Designing a minibinder against a halobacterial methyltransferase

The target is methylated-DNA--[protein]-cysteine S-methyltransferase from Halobacteria.

Target sequence: MQISIFGRDREIAASRIDAEPETIREQLREYEAGERTAFDLGIEYPDDFTGQVMQAMAEIPAGETRTYGDIARDLESAPIAVGQACGRNPVPIIVPCHRIVGVDSLTGYGGGLDLKRELLEHEGAVIPGEST

Starting binder sequence: SREEFRAFLEWLENAPDYNYEGYSEQFFLDIFRLLLAALAHPEELTPEERAKAQKYAEALRKALGPEAEEAAREPPISPEEFRRIWEELRRQQ

Computed backbone of the complex, before any changes:
């Protein structure tokens, strides 16, 4: 399922979301408009390490971030493995892999760093490595 | 060499920056192969470095699954190949 967010296209695995495409798009519009910060959508997580990381991501509120090391410590793993699992996330934005950042930088993102920055700024999060 | 192993392991510990969606599965598999190569040289690692390398290798083995199991059955890469892969990984940052 292709979605649009802040003028960018992303692919999400609708088969993992227990909702009609119309409901998914409506909640994404509400998120983009600043009317919601959490999605009310049932998610079927993979039954592997990727699913464990996704469940941890889902606990990060809008406006907050975690480091790859934070997640790795919680899962008794390593930052590199958390990063790999984030890349496998089949439901980006809704399961907020953009809220996992490096200590000193955003690092990369599948939708591009500009989108990751815009998502975090929209949520009111502090962006790592930015000087103010 | 010990210096290269230490630099690599330190980079891994201090690189919570891994952006995963911009990198191929091969990128992570190469890191796993570098870890296995480091572990194949017992005199080149302190006990602490060995424990860290084992922890990271185990974490990646679980995350990557069958591809890591296949790589683990291959002979460890040479020190020259280690350097080449390590330099390539750093360039992709």
């Amino acid at each position: 399922m292709q979605i649009s967010i802040f003028g960018r296209d992303r692919e999400i695995a609708a088969s993992r979301i227990d909702a009609e495409p119309e409901t998914i798009r409506e909640q994404l519009r509400e998120y983009e408009a600043g009317e919601r910060t959490a999605f009310d959508l049932g998610i079927e997580y993979p039954d592997d390490f990727t699913g464990q990381v996704m469940q941890a991501m889902a606990e990060i509120p809008a406006g907050e971030t975690r480091t790859y090391g934070d997640i790795a410590r919680d899962l008794e793993s390593a930052p590199i493995a958390v990063g790999q699992a984030c890349g496998r996330n089949p439901v980006p934005i809704i399961v907020p892999c953009h809220r996992i950042v490096g200590v000193d930088s955003l690092t990369g993102y599948g939708g591009g760093l500009d989108l990751k920055r815009e998502l975090l700024e929209h949520e009111g999060a502090v962006i790592p490595g930015e000087s103010t | 060499s010990r210096e290269e192993f230490r630099a690599f392991l330190e980079w891994l510990e201090n690189a919570p920056d891994y952006n995963y969606e911009g990198y191929s599965e091969q990128f992570f598999l190469d890191i796993f192969r570098l870890l296995l190569a480091a572990l194949a040289h017992p005199e080149e690692l302190t006990p602490e470095e060995r424990a860290k390398a084992q922890k990271y290798a185990e974490a990646l083995r679980k995350a990557l699954g069958p591809e890591a199991e296949e790589a683990a059955r291959e002979p460890p890469i040479s020190p020259e190949e280690f350097r080449r892969i390590w330099e390539e990984l750093r360039r992709q940052q």

All structures here are models, and every effect on binding is predicted from them rather than measured.

1. Problem: What does p.Ile31Trp do in the binder's second helix? Solution: Predicted affinity is lower. Both isoleucine and tryptophan rest against target Ile80, so the large indole ring finds no new partner. The compact aliphatic side chain probably fits this hydrophobic contact better, and the starting design remains the parent sequence.

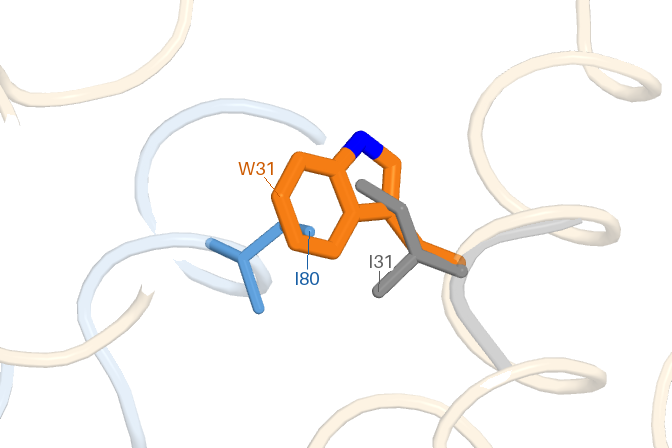
The p.Ile31Trp mutation beside target Ile80, with the old side chain gray, the new one orange and the target blue. The close-ups each come from a single predicted structure, whose polar contacts are dashed; a bond that most other predictions lack is treated as absent in the text.

2. Problem: How does p.Ala63Met, in the third helix, fare? Solution: It is computed to be strongly unfavorable. Binder Ala63 nestles against target Phe49 and Ala81, while its backbone hydrogen-bonds to target Arg88. With methionine, the binder cannot be placed reliably, which suggests that a site suited to a methyl group lacks room for a long side chain.

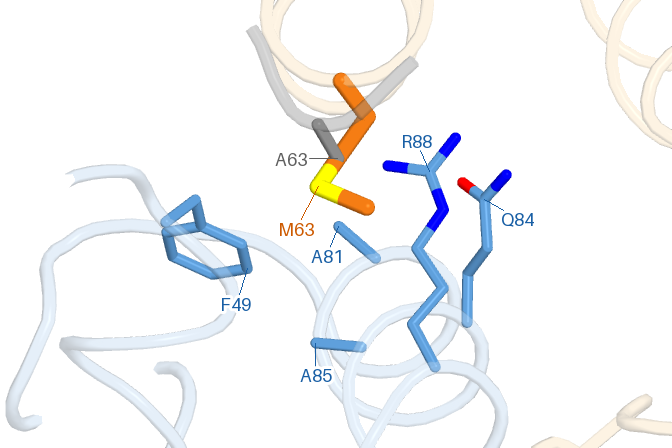
The p.Ala63Met mutation among target Phe49, Ala81, Gln84 and Arg88.

3. Problem: What follows from pairing p.Ala59His with p.Ala63Glu in the third helix? Solution: Predicted affinity is much lower. In the parent sequence, Ala59 lies against target Ser77, and Ala63 against target Phe49 and Ala81. The variant has no dependable bound model. Added bulk, or a charge beside nonpolar groups, may hold the helix away, but the two mutations cannot be judged separately.

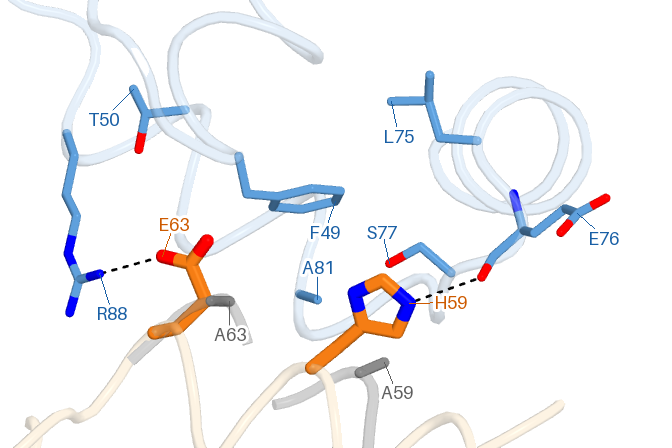
The p.Ala59His and p.Ala63Glu mutations near target Phe49, Ser77, Ala81 and Arg88.

4. Problem: What if p.Tyr18Phe, in the loop after the first helix, joins p.Tyr56Arg and p.Ala63Leu in the third? Solution: The calculation strongly disfavors this variant. The original residues meet target Ile80, Ala78 and the Phe49 site, respectively, and their replacements cannot be located with confidence. Crowding at position 63 would fit the methionine result, although any of the three could contribute.

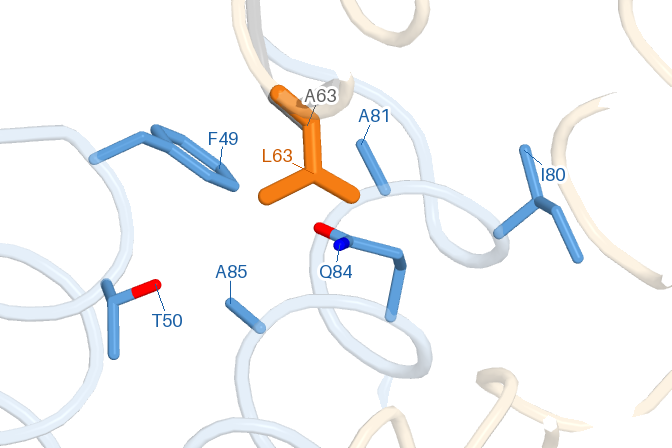
The p.Ala63Leu mutation, with the variant overlaid on the parent's pose, near target Phe49, Ala81 and Gln84.

5. Problem: How do p.Asn19Leu in the loop and p.Leu60Phe in the third helix act together? Solution: Their predicted effect is negative. Binder Asn19 lies along target Gly108 and Tyr109, while Leu60 covers target Ile80 and Ala81. No trustworthy arrangement emerges for the variant, so a lost polar amide and an ill-fitting ring are both only possible explanations.

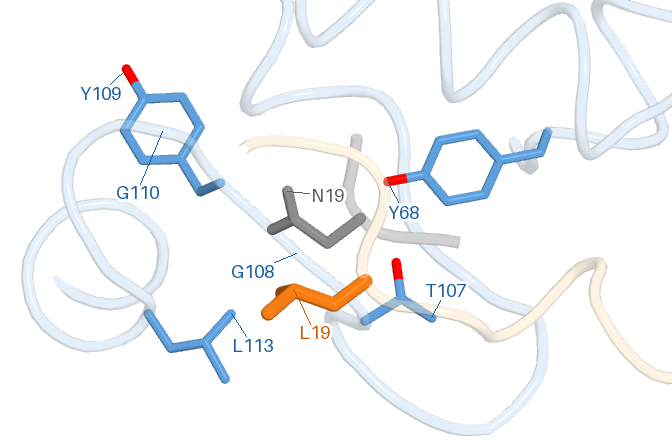
The p.Asn19Leu mutation alongside target Thr107, Gly108 and Tyr109.

6. Problem: What happens when p.Leu60Phe comes with the loop mutation p.Pro16Ile? Solution: The pair is predicted to impair binding severely. Binder Pro16 only grazes target Tyr68, Gly102, Val103 and Thr107, though its rigid ring may help shape the loop. The variant's placement is again uncertain. Suspicion falls on exchanging the leucine beside target Ile80 and Ala81, but that mutation has not been tested alone.

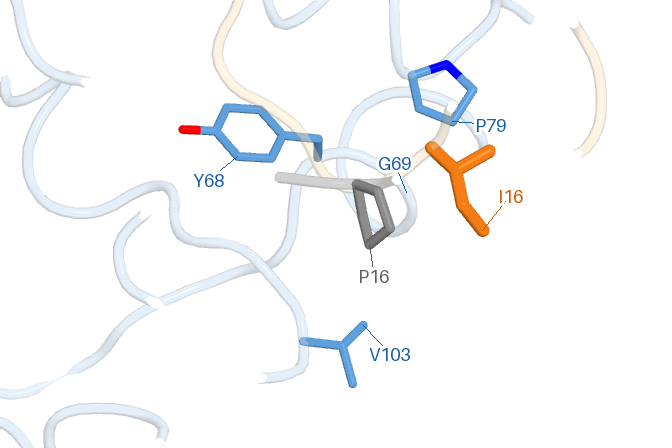
The p.Pro16Ile mutation near target Tyr68, Pro79 and Val103.

7. Problem: What comes of combining the loop mutations p.Asn19Ala and p.Glu21Val with p.Ala63Glu? Solution: The result is computed to be highly unfavorable. In the parent sequence, Asn19 and Glu21 touch the target loop from Gly108 to Gly110; the variant yields no reliable complex. Glutamate beside target Phe49 is a plausible cause, and it could mask whatever the loop mutations do.

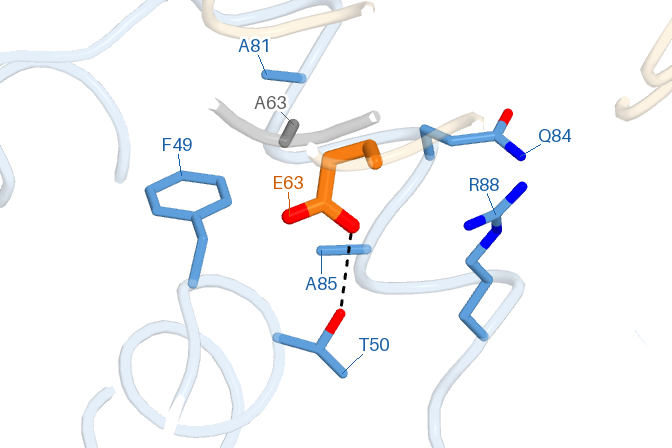
The p.Ala63Glu mutation with target Phe49, Ala81 and Arg88.

8. Problem: What is the effect of p.Ala59Phe alone? Solution: It is disfavored by the calculation. Binder Ala59 sits against target Ser77, and with phenylalanine the binding arrangement becomes uncertain. The third helix probably passes too close to this target loop to accept an aromatic ring, in keeping with the earlier histidine variant.

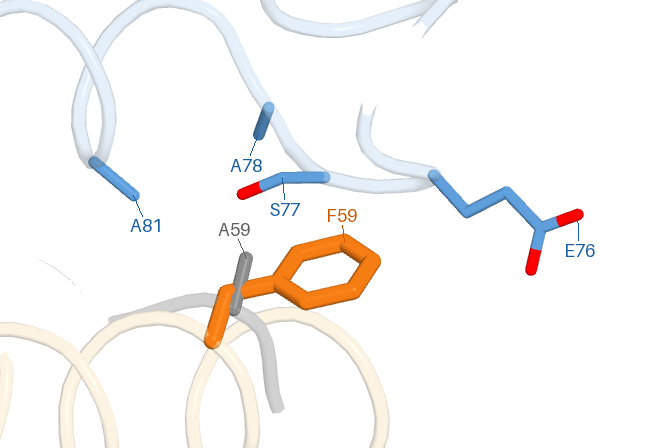
The p.Ala59Phe mutation beside target Glu76, Ser77 and Ala78.

9. Problem: How does the design respond to p.Leu12Tyr in the first helix? Solution: Predicted affinity is far lower. Leu12 is one of several hydrophobic binder residues gathered around target Ile80. Tyrosine leaves no convincing bound structure, perhaps because its longer, hydroxyl-tipped side chain disrupts that cluster.

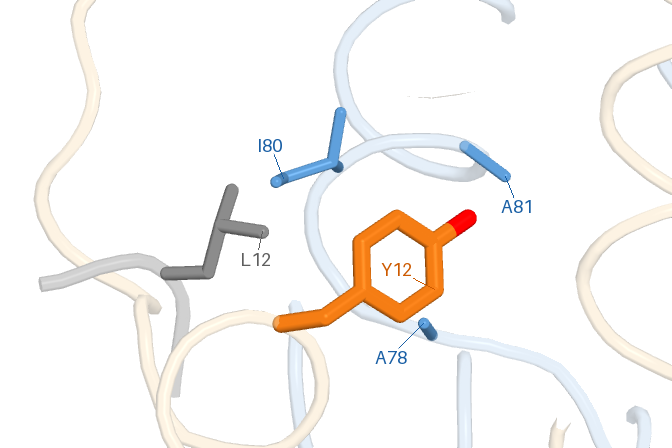
The p.Leu12Tyr mutation near target Ala78, Ile80 and Ala81.

10. Problem: What does lengthening an acidic loop residue through p.Asp17Glu do? Solution: Predicted affinity is essentially unchanged. Binder Asp17 leans on target Thr107 and hydrogen-bonds to it through the backbone, whereas glutamate only brushes target Val103 and Thr107. Binder Tyr18 also loses target Ile80, and binder Tyr20 loses target Gly87. These contacts seem to matter little here, and the parent sequence is retained.

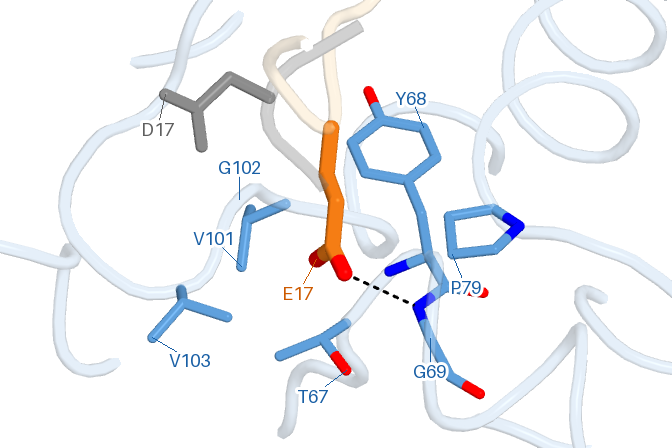
The p.Asp17Glu mutation near target Tyr68, Pro79 and Val103.

11. Problem: What results from p.Leu34Ala in the second helix plus p.Lys55His in the third? Solution: The pair is predicted to improve binding, and this variant becomes the parent sequence. Position 34 makes no lasting target contact with either side chain. Binder Lys55 hardly reaches target Ser77, but histidine settles against it and hydrogen-bonds to its backbone. A compact polar ring may suit this loop better than a flexible lysine, although an indirect contribution from Ala34 cannot be excluded.

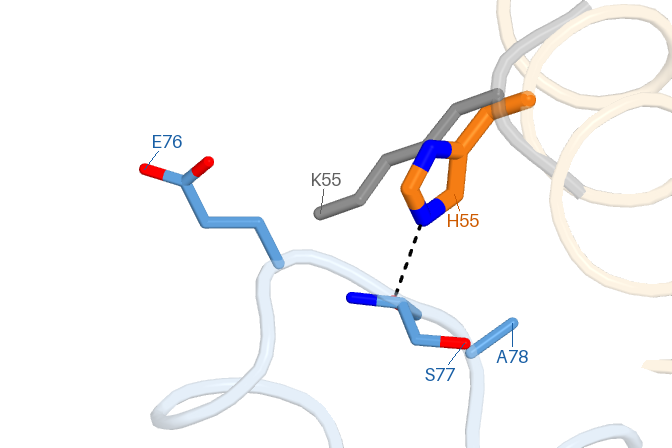
The p.Lys55His mutation beside target Glu76, Ser77 and Ala78.

12. Problem: How does adding a hydroxyl with p.Phe28Tyr, in the second helix, affect the design? Solution: The predicted effect is about neutral. Either ring lies against target Ile80 and Gln84, and the hydroxyl gains no new partner. The shared aromatic ring appears to do the work, and the parent sequence keeps phenylalanine.

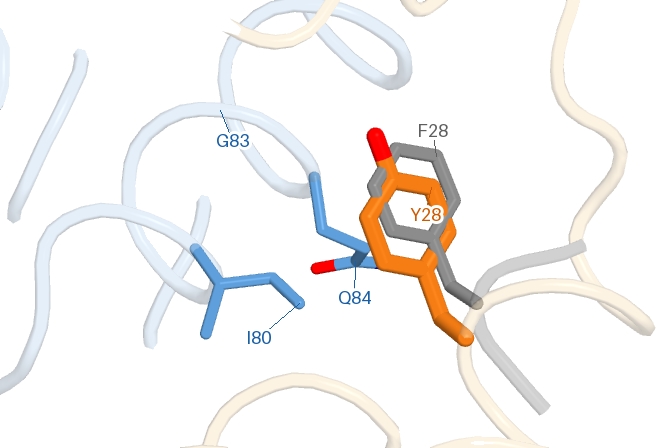
The p.Phe28Tyr mutation with target Ile80, Gly83 and Gln84.

13. Problem: What if p.Phe28Tyr is combined with the loop mutations p.Tyr18Phe and p.Glu21Val? Solution: The combination is computed to be favorable, and all three enter the parent sequence. Binder Tyr18 only skims target Thr107 and Gly108 beforehand, while Phe18 reaches target Ile80. Binder Glu21 touches target Tyr109 and hydrogen-bonds to the backbone of target Gly112; valine instead fits against target Tyr68, Gly83 and Gly108. Position 28 keeps its partners. Nearby, binder Asn19 gains a hydrogen bond to the backbone of target Gly108, and binder Tyr20 meets target Pro79. Since p.Phe28Tyr alone is neutral, a more hydrophobic, reseated loop is the likely explanation, though no single mutation can be credited.

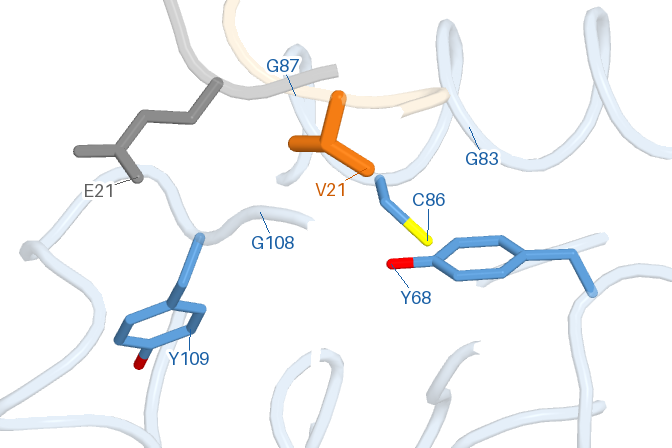
The p.Glu21Val mutation, with the old binder overlaid on the new pose, near target Tyr68, Gly83 and Gly108.

14. Problem: How do two threonines, p.Pro16Thr and p.Ala63Thr, fare? Solution: The predicted effect is strongly negative. Binder Thr16 keeps proline's contact with target Val103, adds target Asp104 and forms a backbone hydrogen bond to target Ser105. Binder Asp17 also escapes the like charge of Asp104. Binder Thr63 still touches target Phe49 and hydrogen-bonds to target Gln84, but loses target Ala81 and the backbone bond to target Arg88. Disturbing the alanine site probably outweighs the added contacts, though the mutations are not separated.

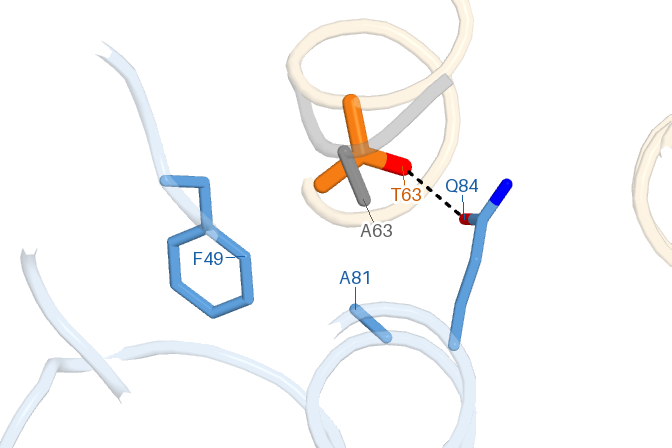
The p.Ala63Thr mutation among target Phe49, Ala81 and Gln84.

15. Problem: What happens when p.Asp17Glu accompanies the reversion p.His55Lys? Solution: Predicted affinity is much lower. Either acid at binder position 17 lies near the like charge of target Asp104. Lysine gives up histidine's snug contact and hydrogen bond with target Ser77. Because p.Asp17Glu is neutral in an earlier parent sequence, losing His55 is the likelier cause.

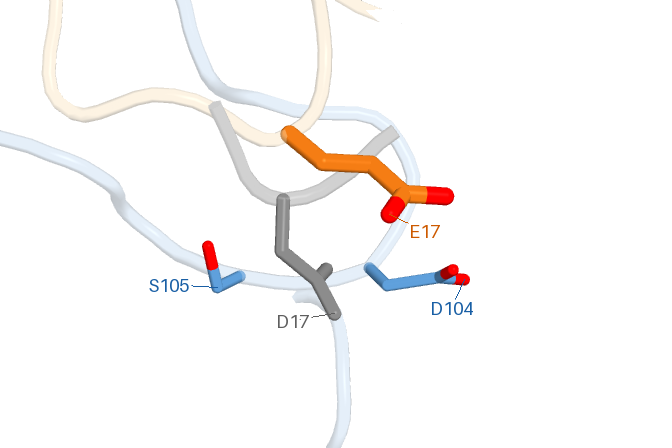
The p.Asp17Glu mutation beside target Asp104 and Ser105.

16. Problem: What does exchanging one loop ring for another, p.Phe18His, bring? Solution: It is predicted to impair binding. Phenylalanine rests on target Ile80, whereas histidine makes only glancing contact with target Thr107. Binder Tyr20 picks up target Gly83, evidently without compensating. The more polar ring seems less suited to the hydrophobic patch.

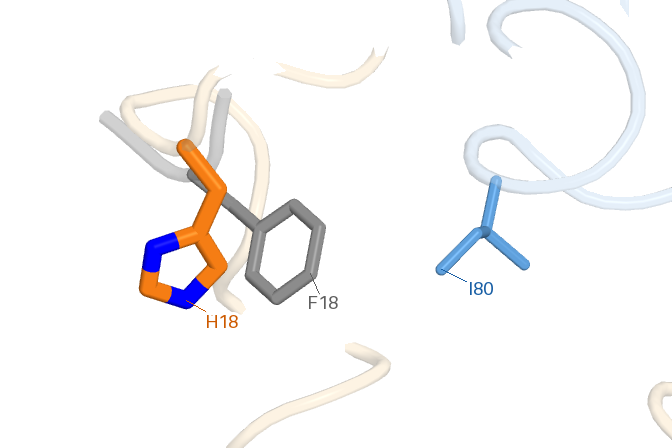
The p.Phe18His mutation with target Ile80.

17. Problem: What is the effect of p.Phe27Gln in the second helix? Solution: It is favored by the calculation and joins the parent sequence. Neither side chain contacts the target consistently. Elsewhere, binder Asn19 gains target Thr107 but loses its hydrogen bond to target Gly108, and binder Ala63 loses target Ala81. These contacts do not explain the gain.

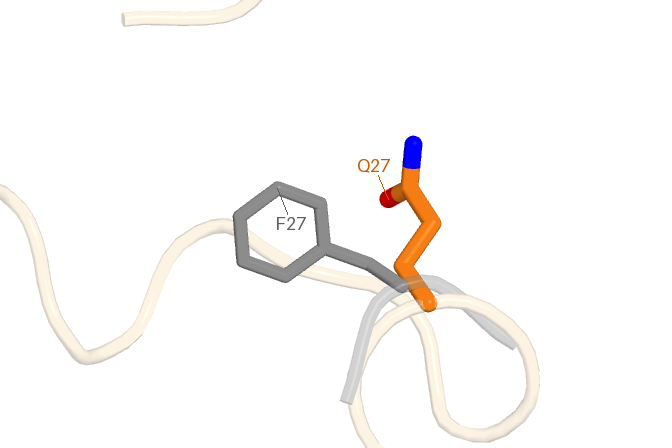
The p.Phe27Gln mutation, with no target residue near enough to show.

18. Problem: How does p.Asp17Arg perform together with p.Ala63Val? Solution: The pair is computed to be very unfavorable. Binder Asp17 scarcely meets target Ser105 and Thr107, while arginine lies against target Val103. Valine keeps alanine's contact with target Phe49 and its backbone bond to target Arg88, and also presses on target Ala81, Gln84 and Arg88. The extra contact may reflect crowding by the branched side chain, although the new arginine could share the blame.

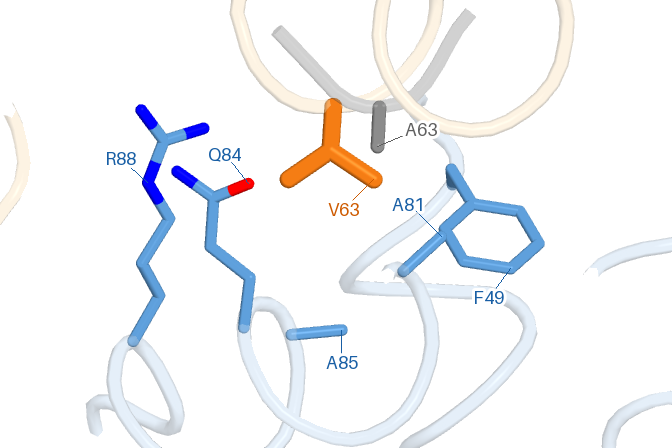
The p.Ala63Val mutation among target Phe49, Ala81, Gln84 and Arg88.

19. Problem: What does a positive charge in the loop, p.Pro16Arg, do? Solution: Predicted affinity stays about the same, so the mutation is not kept. Proline lightly touches target Val103 and Asp104. Arginine lies against Asp104, forming a salt bridge and a hydrogen bond between the backbones, and binder Asp17 gains a hydrogen bond to target Ser105. The cost of stripping water from these groups and ordering a flexible residue may cancel the benefit.

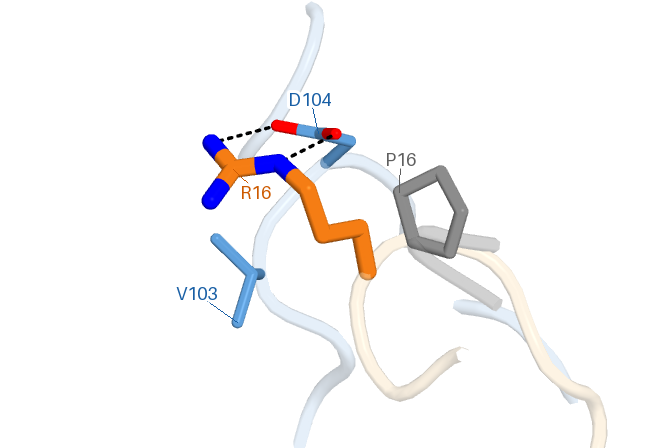
The p.Pro16Arg mutation beside target Val103 and Asp104.

The best design is variant 17, carrying p.Tyr18Phe, p.Glu21Val, p.Phe27Gln, p.Phe28Tyr, p.Leu34Ala and p.Lys55His. Its predicted binding is far better than that of the starting design, and its interface is modelled with confidence.

Final binder sequence: SREEFRAFLEWLENAPDFNYVGYSEQQYLDIFRALLAALAHPEELTPEERAKAQHYAEALRKALGPEAEEAAREPPISPEEFRRIWEELRRQQ

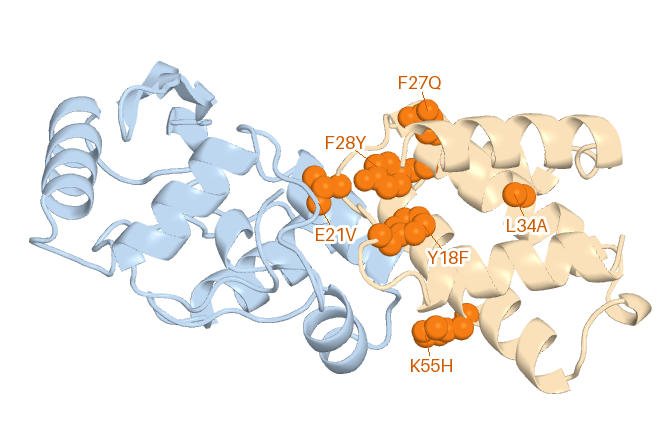
The whole final complex, with the target pale blue, the binder pale orange and side chains that differ from the start as orange spheres.

The predictions favor a binder that surrounds target Ile80 with closely fitted aliphatic and aromatic side chains: Leu12, Tyr20, Tyr23, Tyr28, Ile31 and Leu60. Position 28 accepts phenylalanine or tyrosine. In the binder's loop, phenylalanine is preferred to histidine at 18, although its Ile80 contact does not persist in the final model, and the favored combination sets Val21 against target Tyr68, Gly83 and Gly108.

Along the third helix, the calculation favors histidine at 55, hydrogen-bonded to the backbone of target Ser77, and small alanines at 59, by target Ser77 and Ala78, and at 63, by target Phe49 and Arg88. Binder Tyr56 covers target Ala78. Binder Leu64 and Glu25 meet target Gln84, and Glu25 forms a salt bridge with target Arg88, though neither binder residue is tested by mutation.

The predictions argue against aromatic rings at binder positions 12, 31 and 59, and less certainly at 60. Extra polar bonds from position 16 bring no evident gain, whereas a residue off the interface, such as Gln27, can help. Above all, they favor keeping position 63 small: every variant with a side chain larger than alanine there is predicted to bind far worse.